Client: A tryptophan stands out on a helix in the site my antibody faces. The target is an antitoxin VbhA domain-containing protein from Actinomycetes.

Target: MNTEPSYADLFAGLTIAQKWNVHNNIASHVLDGWAPDRDDIADLTALERGDIDGDEYVRRGLARVDARFPDA

Starting antibody Fv: VH: QVQLQQSGPGLVKPSQTLSLTCGISGDSGSGFWTALNWLRQSPSRGLEWLGRTLKDGDWDNDYAVSMKSRITINPDTSRNQFSLQLNSVTPEDTAVYYCARVALRIRPSDKTYELVWGRGTLVTVSS VL: QSVLTQPPSASGTPGQRVTISCSGSSSNIGSNGVNWYQQVPGKPPKLLIYYNNYRASGVSDRFSGSKSGTSASLAISGLQSEDEADYYCEAYDNSLEADVFGGGTKLTVL

Modelled complex:
């Protein structure tokens, strides 16, 4: 029996439709070879909840890339 | 390999409650999330999604708007099954009823997206 | 009446390639992945394709899916007599907050 990490706490406050949207979004990217970590899922749930907009979502993702390659 | 076993009566009188149960065997374990769905199929309406219960922590129910006033879906983890109750049925509720289980895993595997349907139960609503 | 629109029938001869279309809107196919199901009479639907173009386990590579804009397509190459069945598309609809299906396409192998 394989057990996935639990990220249920990151979905707190989402409606069932919002949870479904985030889960489907994650599924589509995982099938394309994406391996999301907790920060990635946290940003997706924040976007779906309306805590951040699309521009802020992209900015956070780029910031993680920049932190890994600061001289690029 | 996950399999679903449906049970319940095939004949229900108008105004009564339709009750169906779906047992789950061969469970391949928890995914990132698991959804337990009820659907139906009739010649006049085709395939129709009725609702689901979703687990990624606690169970959350998600019912089609047209069904919300009459439907209840209950997971029963102790019996490894889930049920459908549809109240106040009419002949227009005559259909083949299906349960379906979807699981998503975020670790790469050939089981990243696993969807299994039950065999279906014909329910006739007639006096 | 179906939210997603499919042609009611399609046909081909053995060895040919046939495609089945599924037309939706920005709230369903345009925003969400499309599943395709095969249904042989008397049996439940069987998943063929999920999330636009991924084949389910055990499904022949003769089946493929694609999506463009608000439309999706199922292609069956090397048509065989056992491919004669009903085919359904499905997607989540954000506006309805529900899974929605096409009306089905009956494929006849001549």
């Amino acid at each position: 029996m394989n057990t996935e990490p639990s990220y249920a706490d990151l979905f707190a406050g989402l409606t069932i439709a919002q949870k479904w949207n985030v889960h489907n979004n994650i599924a589509s990217h995982v099938l394309d070879g994406w391996a999301p970590d907790r920060d990635d899922i946290a940003d997706l749930t924040a976007l779906e909840r309306g805590d951040i907009d699309g521009d802020e979502y992209v900015r956070r993702g780029l910031a993680r890339v920049d932190a890994r390659f600061p001289d690029a | 390999q996950v399999q679903l076993q449906q049970s319940g009566p095939g004949l229900v009188k108008p105004s009564q409650t339709l009750s169906l149960t779906c047992g789950i065997s061969g469970d391949s374990g928890s995914g990132f999330w698991t959804a337990l769905n009820w659907l139906r199929q009739s010649p006049s309406r085709g395939l129709e999604w009725l609702g689901r219960t979703l687990k990624d922590g606690d169970w959350d129910n998600d019912y089609a708007v047209s069904m919300k006033s009459r439907i209840t879906i209950n997971p029963d983890t102790s019996r490894n099954q889930f049920s459908l109750q549809l109240n106040s049925v009419t002949p227009e509720d005559t259909a083949v009823y299906y349960c379906a289980r979807v699981a998503l895993r975020i670790r790469p595997s050939d089981k990243t997206y696993e969807l299994v349907w039950g065999r279906g139960t014909l329910v006739t609503v007639s006096s | 009446q179906s939210v997603l629109t499919q042609p009611p029938s399609a046909s081909g001869t053995p060895g040919q390639r046939v495609t089945i279309s599924c037309s939706g809107s920005s709230s369903n196919i345009g925003s969400n992945g499309v599943n395709w199901y095969q249904q042989v009479p008397g049996k439940p639907p069987k998943l063929l394709i999920y999330y636009n173009n991924y084949r389910a386990s055990g499904v022949s590579d003769r089946f493929s899916g694609s999506k463009s804009g608000t439309s999706a397509s199922l292609a069956i190459s090397g048509l065989q007599s056992e491919d004669e069945a009903d085919y359904y598309c499905e997607a989540y609809d954000n506006s309805l907050e529900a899974d929605v299906f096409g009306g089905g396409t009956k494929l006849t192998v001549l």

Consultant: That is W20. Numbering is sequential along each chain, and antibody residues are marked heavy-chain or light-chain; the rest are the target's. All structures and binding changes here come from a model's assessment of each variant's interface, not from measurement.

Client: The first round is heavy-chain L54→I, in CDR-H2. What does it do?

Consultant: The leucine rests against the target's I16. The swap is predicted to be neutral and is not kept. Isoleucine meets W20 instead, apparently trading one hydrophobic contact for another.

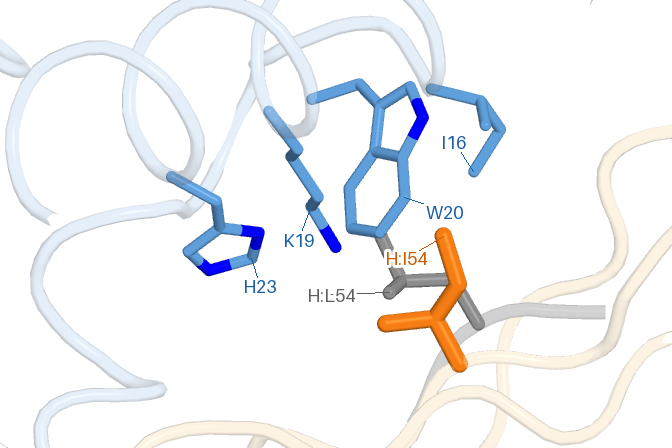
Heavy-chain L54→I near I16, K19, W20 and H23, with the old side chain gray, the new one orange and target residues blue. Each close-up shows one of several predicted models, with close polar atoms joined by dashes; the description keeps to bonds found in a majority of the models.

Client: What about heavy-chain D56→V and L104→P with light-chain Y50→F?

Consultant: The aspartate forms a salt bridge with K19 and a hydrogen bond to H23, the leucine touches A27, and the tyrosine touches L31. The modelled interaction gets weaker, with no reliable pose. Lost polar bonds or a proline constraining CDR-H3 could be responsible.

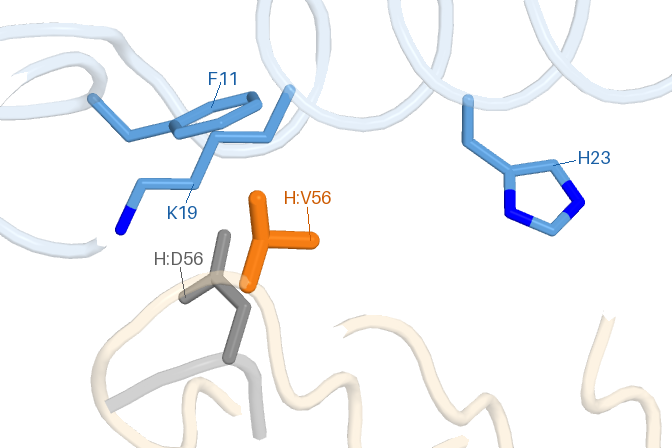
Heavy-chain D56→V with the target's F11, K19 and H23.

Client: And heavy-chain G57→T and N61→Q with light-chain D99→T?

Consultant: The originals only graze A8, I16 and W20, respectively. The set is expected to reduce affinity, and its placement is uncertain. Such faint contacts don't explain that, though replacing glycine may strain CDR-H2.

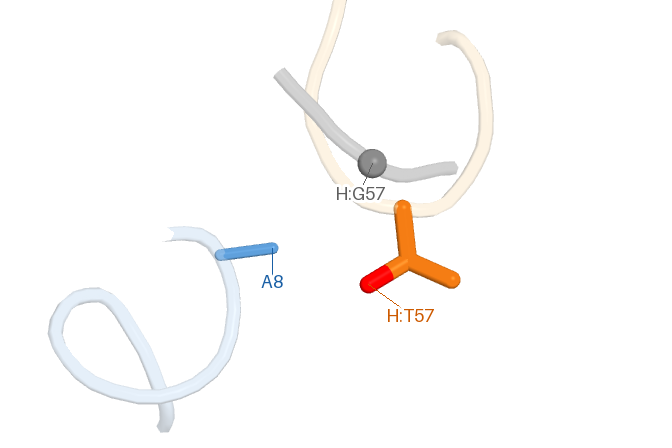
Heavy-chain G57→T with the target's A8.

Client: Light-chain Y54→F removes just a hydroxyl. Does that matter?

Consultant: This CDR-L2 tyrosine lies against L31 and hydrogen-bonds to its backbone and to D32. The swap is predicted to be deleterious. No dependable pose emerges, but phenylalanine cannot make those bonds, suggesting that this end of the helix wants a polar partner.

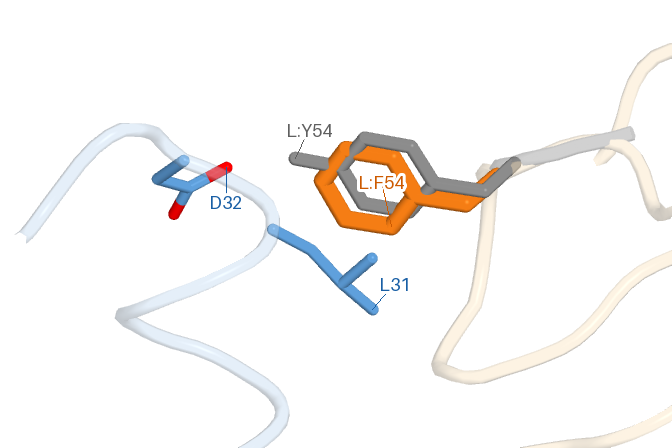
Light-chain Y54→F laid onto the earlier pose, with the target's L31 and D32.

Client: How does light-chain E97→N fare?

Consultant: The CDR-L3 glutamate sits against A17. Asparagine is predicted to be tolerated, so the starting antibody remains the best design so far. The shorter side chain hardly reaches A17, a contact that seems to matter little.

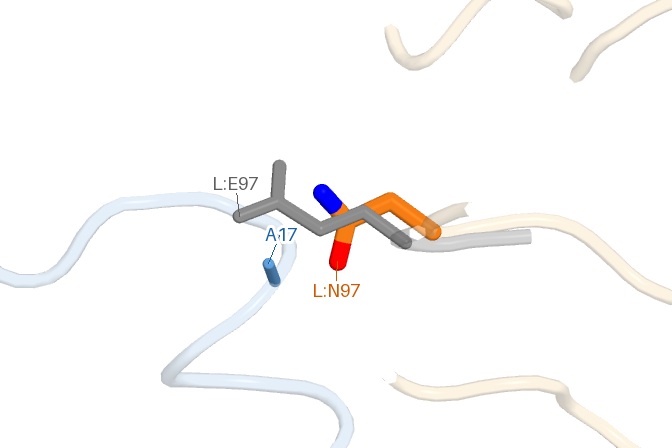
Light-chain E97→N with the target's A17.

Client: Suppose heavy-chain L54→I returns, with heavy-chain I106→L and light-chain Y50→L?

Consultant: Heavy-chain L54 touches I16, and light-chain Y50, in the framework, touches L31. Heavy-chain I106, in CDR-H3, contacts Y7, V30 and P36 and makes a backbone hydrogen bond to E4. Together the swaps are expected to enhance affinity, and all are carried forward.

The pose shifts. Heavy-chain I54 reaches both I16 and W20, heavy-chain L106 keeps the E4 bond while moving to P5 and I26, and light-chain L50 spans A27, S28 and L31. Heavy-chain L104 gains I26 and V30, though heavy-chain D56 loses its bond to H23. A better hydrophobic fit along the helix is plausible, but no one swap can be credited.

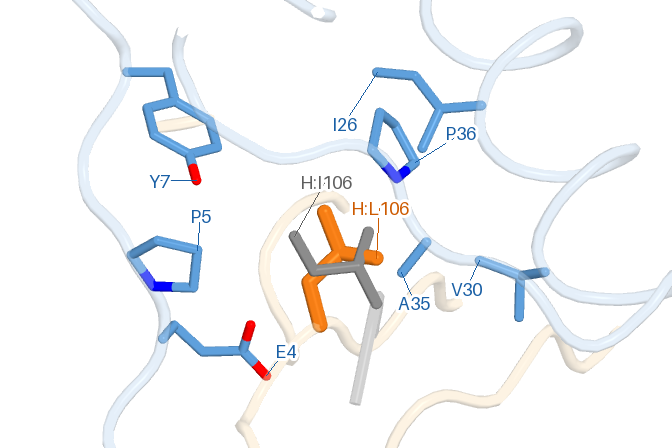
Heavy-chain I106→L with the target's E4, P5, Y7, I26, V30, A35 and P36.

Client: From there, what does light-chain Y54→R do?

Consultant: In the shifted pose, the tyrosine simply leans on S28 and D32. With arginine the modelled interaction gets stronger, making this the best design so far. It forms a salt bridge with D32, hydrogen-bonds to the S28 backbone and touches L31, probably supplying the polar partner that phenylalanine could not. Elsewhere, light-chain G33 gains a backbone hydrogen bond to N21, while heavy-chain D56 loses its bridge to K19.

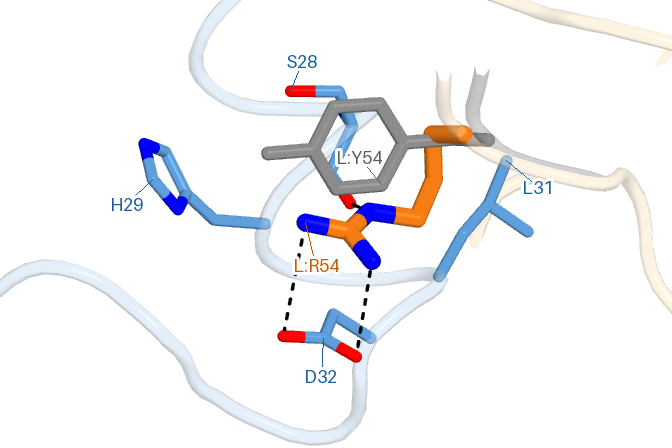
Light-chain Y54→R with the target's S28, H29, L31 and D32.

Client: Next is heavy-chain N61→S with light-chain S31→K and D99→S.

Consultant: These positions skim I16, N21 and W20, respectively. Expected affinity is essentially unchanged, and the swaps are dropped. The replacements stay just as peripheral, and the K19 salt bridge returns without evident benefit.

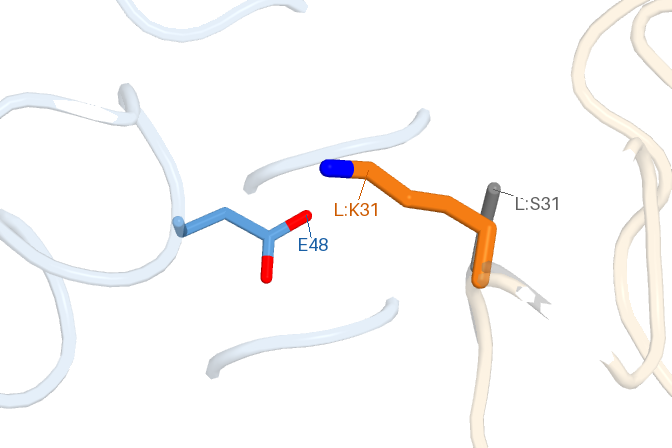
Light-chain S31→K with the target's E48.

Client: What happens with heavy-chain F32→Y, D60→M and L115→Y?

Consultant: The CDR-H1 phenylalanine contacts P5, Y7 and H23, with a backbone hydrogen bond to E4. The aspartate now only brushes I16, and the leucine has no consistent partner. The combination is predicted to be advantageous and becomes the best design so far.

Heavy-chain Y32 packs against E4, P5, Y7 and H23, without the backbone bond, while the other two new residues make no lasting target contact. The contacts don't explain the gain or show which swap supplies it.

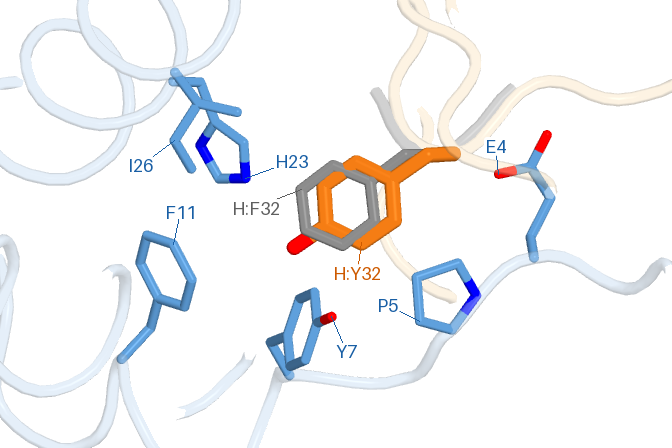
Heavy-chain F32→Y with the target's E4, P5, Y7, F11, H23 and I26.

Client: What if that tyrosine changes again, heavy-chain Y32→I?

Consultant: Its ring lies among E4, P5, Y7 and H23. The prediction is neutral, so tyrosine stays. Isoleucine loses Y7 but holds the rest, suggesting that a bulky side chain can serve here without being aromatic.

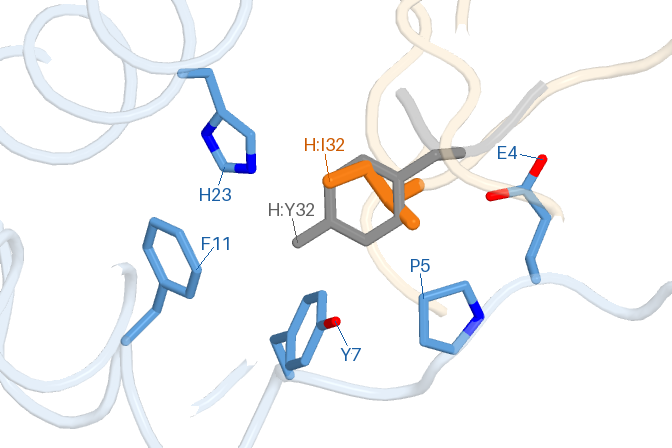
Heavy-chain Y32→I with the target's E4, P5, Y7, F11 and H23.

Client: And heavy-chain D56→E, which keeps the charge?

Consultant: By now the aspartate scarcely meets K19. The modelled interaction holds steady, and the swap is not adopted. Glutamate merely grazes H23, so the extra length seems to buy nothing.

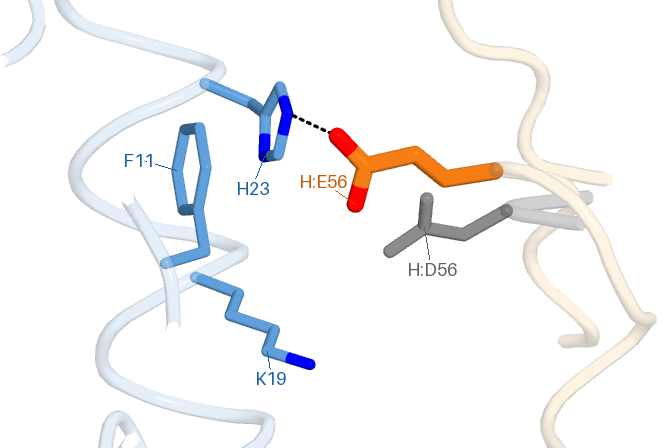
Heavy-chain D56→E with the target's F11, K19 and H23.

Client: What about light-chain G33→T?

Consultant: This CDR-L1 glycine hydrogen-bonds to N21 through its backbone. Threonine is expected to reduce affinity sharply. The bond disappears, the new residue only brushes N24, and heavy-chain contacts with P5, W20 and V30 are lost. A branched side chain probably prevents the loop's close approach and unsettles the wider fit.

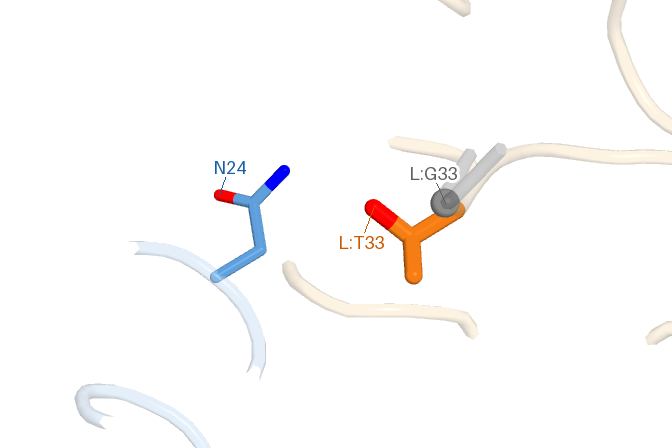
Light-chain G33→T with the target's N24, the old binder laid onto the new pose.

Client: How about heavy-chain P108→I with light-chain S31→A and L50→F?

Consultant: The proline touches N2, the serine skims N21, and the leucine covers A27, S28 and L31. This set is predicted to be severely damaging. Yet phenylalanine keeps those partners, and isoleucine and alanine make backbone hydrogen bonds to N2 and N21. Neighboring contacts with N21, S28 and V30 vanish, perhaps through crowding by the ring or a looser CDR-H3, but the cause is unresolved.

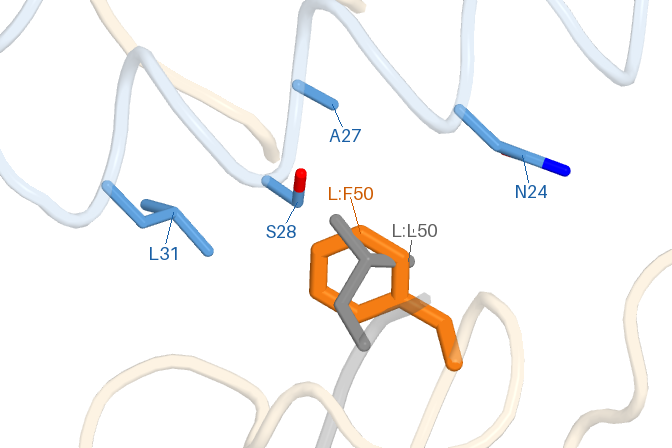
Light-chain L50→F with the target's N24, A27, S28 and L31.

Client: Within CDR-H3, what do heavy-chain R105→I, S109→L and Y113→V do?

Consultant: The arginine hardly touches E4, the serine hydrogen-bonds to N2 through both backbone and side chain, and the tyrosine rests on A27 and L31. The modelled interaction weakens. Leucine keeps the backbone bond but lacks the hydroxyl, valine adds V30, and isoleucine stays marginal. Losing the serine's bond or the tyrosine's broad surface might account for it.

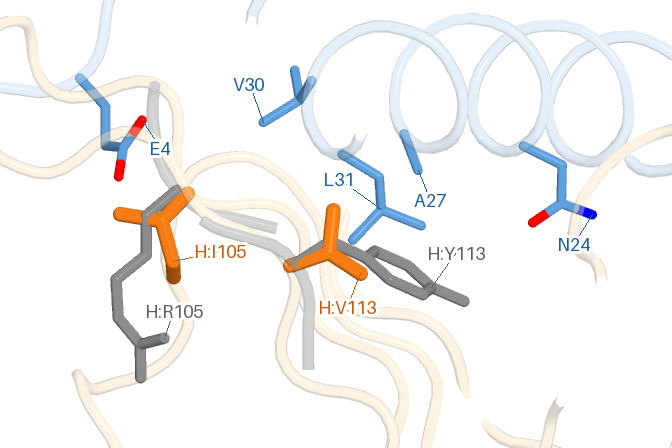
Heavy-chain Y113→V and R105→I with the target's E4, N24, A27, V30 and L31.

Client: And light-chain R55→I?

Consultant: This CDR-L2 arginine is at the fringe, just brushing L31. The swap is predicted to be tolerated but is not retained. Isoleucine is equally remote, so charge here appears unimportant.

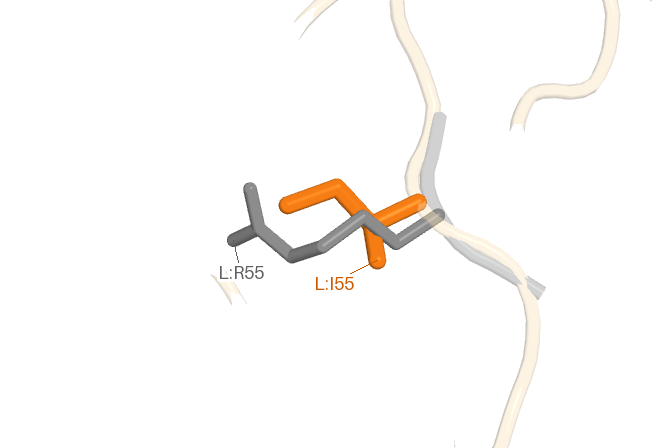
Light-chain R55→I, with no target residue close enough to be drawn.

Client: What of heavy-chain R105→H and P108→V with light-chain Y51→L?

Consultant: The arginine grazes E4 and the proline touches N2. The tyrosine, in CDR-L2, lies along N24, N25 and S28, hydrogen-bonding to N25. The predicted effect is deleterious. Histidine bonds to E4 and valine's backbone to N2, but leucine loses N24 and the N25 bond, and light-chain N32 and G33 let go of N21. Weaker recognition of these asparagines may outweigh the gains, though no swap is isolated.

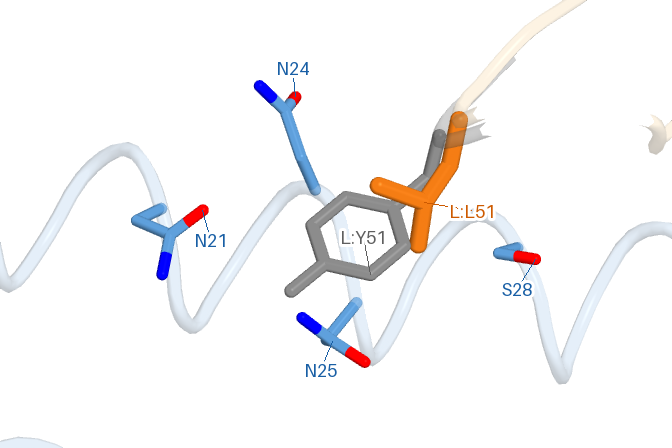
Light-chain Y51→L with the target's N21, N24, N25 and S28.

Client: And heavy-chain L104→D and L106→K with light-chain D99→E?

Consultant: Heavy-chain L104 covers I26, A27 and V30. Heavy-chain L106 meets P5 and I26, with its backbone bonded to E4, and the light-chain aspartate skims W20. The modelled interaction gets far weaker, leaving no trustworthy pose. Burying charges against a hydrophobic patch is the likely cost, although the swaps come as a set.

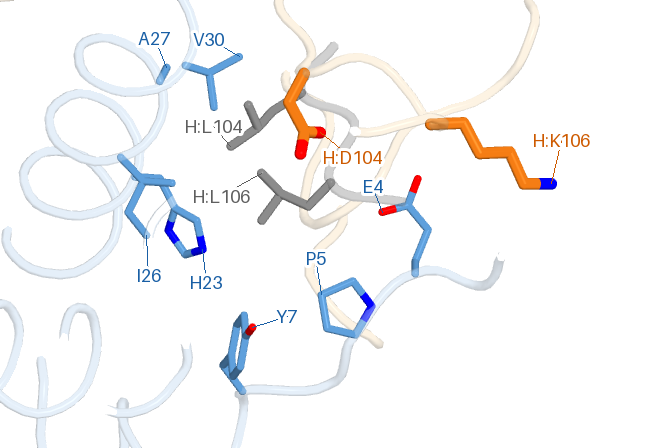
Heavy-chain L106→K and L104→D laid onto the earlier pose, with the target's E4, P5, Y7, H23, I26, A27 and V30.

Client: Which design comes out best overall?

Consultant: The one carrying heavy-chain F32→Y, L54→I, D60→M, I106→L and L115→Y with light-chain Y50→L and Y54→R. Its modelled interaction is far stronger than the starting antibody's, and the interface is confidently predicted.

Final design: VH: QVQLQQSGPGLVKPSQTLSLTCGISGDSGSGYWTALNWLRQSPSRGLEWLGRTIKDGDWMNDYAVSMKSRITINPDTSRNQFSLQLNSVTPEDTAVYYCARVALRLRPSDKTYEYVWGRGTLVTVSS VL: QSVLTQPPSASGTPGQRVTISCSGSSSNIGSNGVNWYQQVPGKPPKLLILYNNRRASGVSDRFSGSKSGTSASLAISGLQSEDEADYYCEAYDNSLEADVFGGGTKLTVL

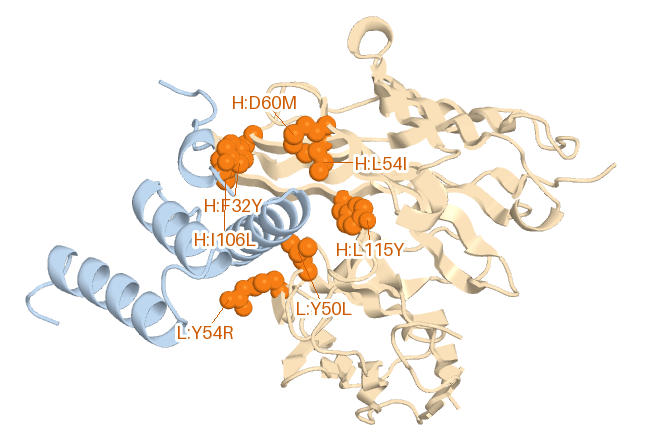
The whole final complex, with the target pale blue, the binder pale orange and side chains that differ from the start as orange spheres.

Client: So what does this target want from a binder?

Consultant: The predictions favor hydrophobic cover along the helix. Heavy-chain W33, A35, R52 and I54 surround W20, while heavy-chain L104, L106 and Y113 and light-chain L50 cover I26, A27, V30 and L31. Heavy-chain position 32 takes a bulky residue against P5 and H23.

Around that surface, they favor well-placed polar groups: arginine at light-chain 54 for D32, tyrosine at light-chain 51 for N25, and glycine at light-chain 33 so the backbone can reach N21. Heavy-chain L106, R107 and S109 hold the target's N-terminal loop through bonds to E4 and N2.

They argue against a branched residue at light-chain 33 or phenylalanine at light-chain 54. Less certainly, because those swaps come in groups, they disfavor charges at heavy-chain 104 and 106, phenylalanine at light-chain 50, and replacing heavy-chain P108. Fringe positions such as light-chain 55 and 97 offer latitude but show no predicted gain.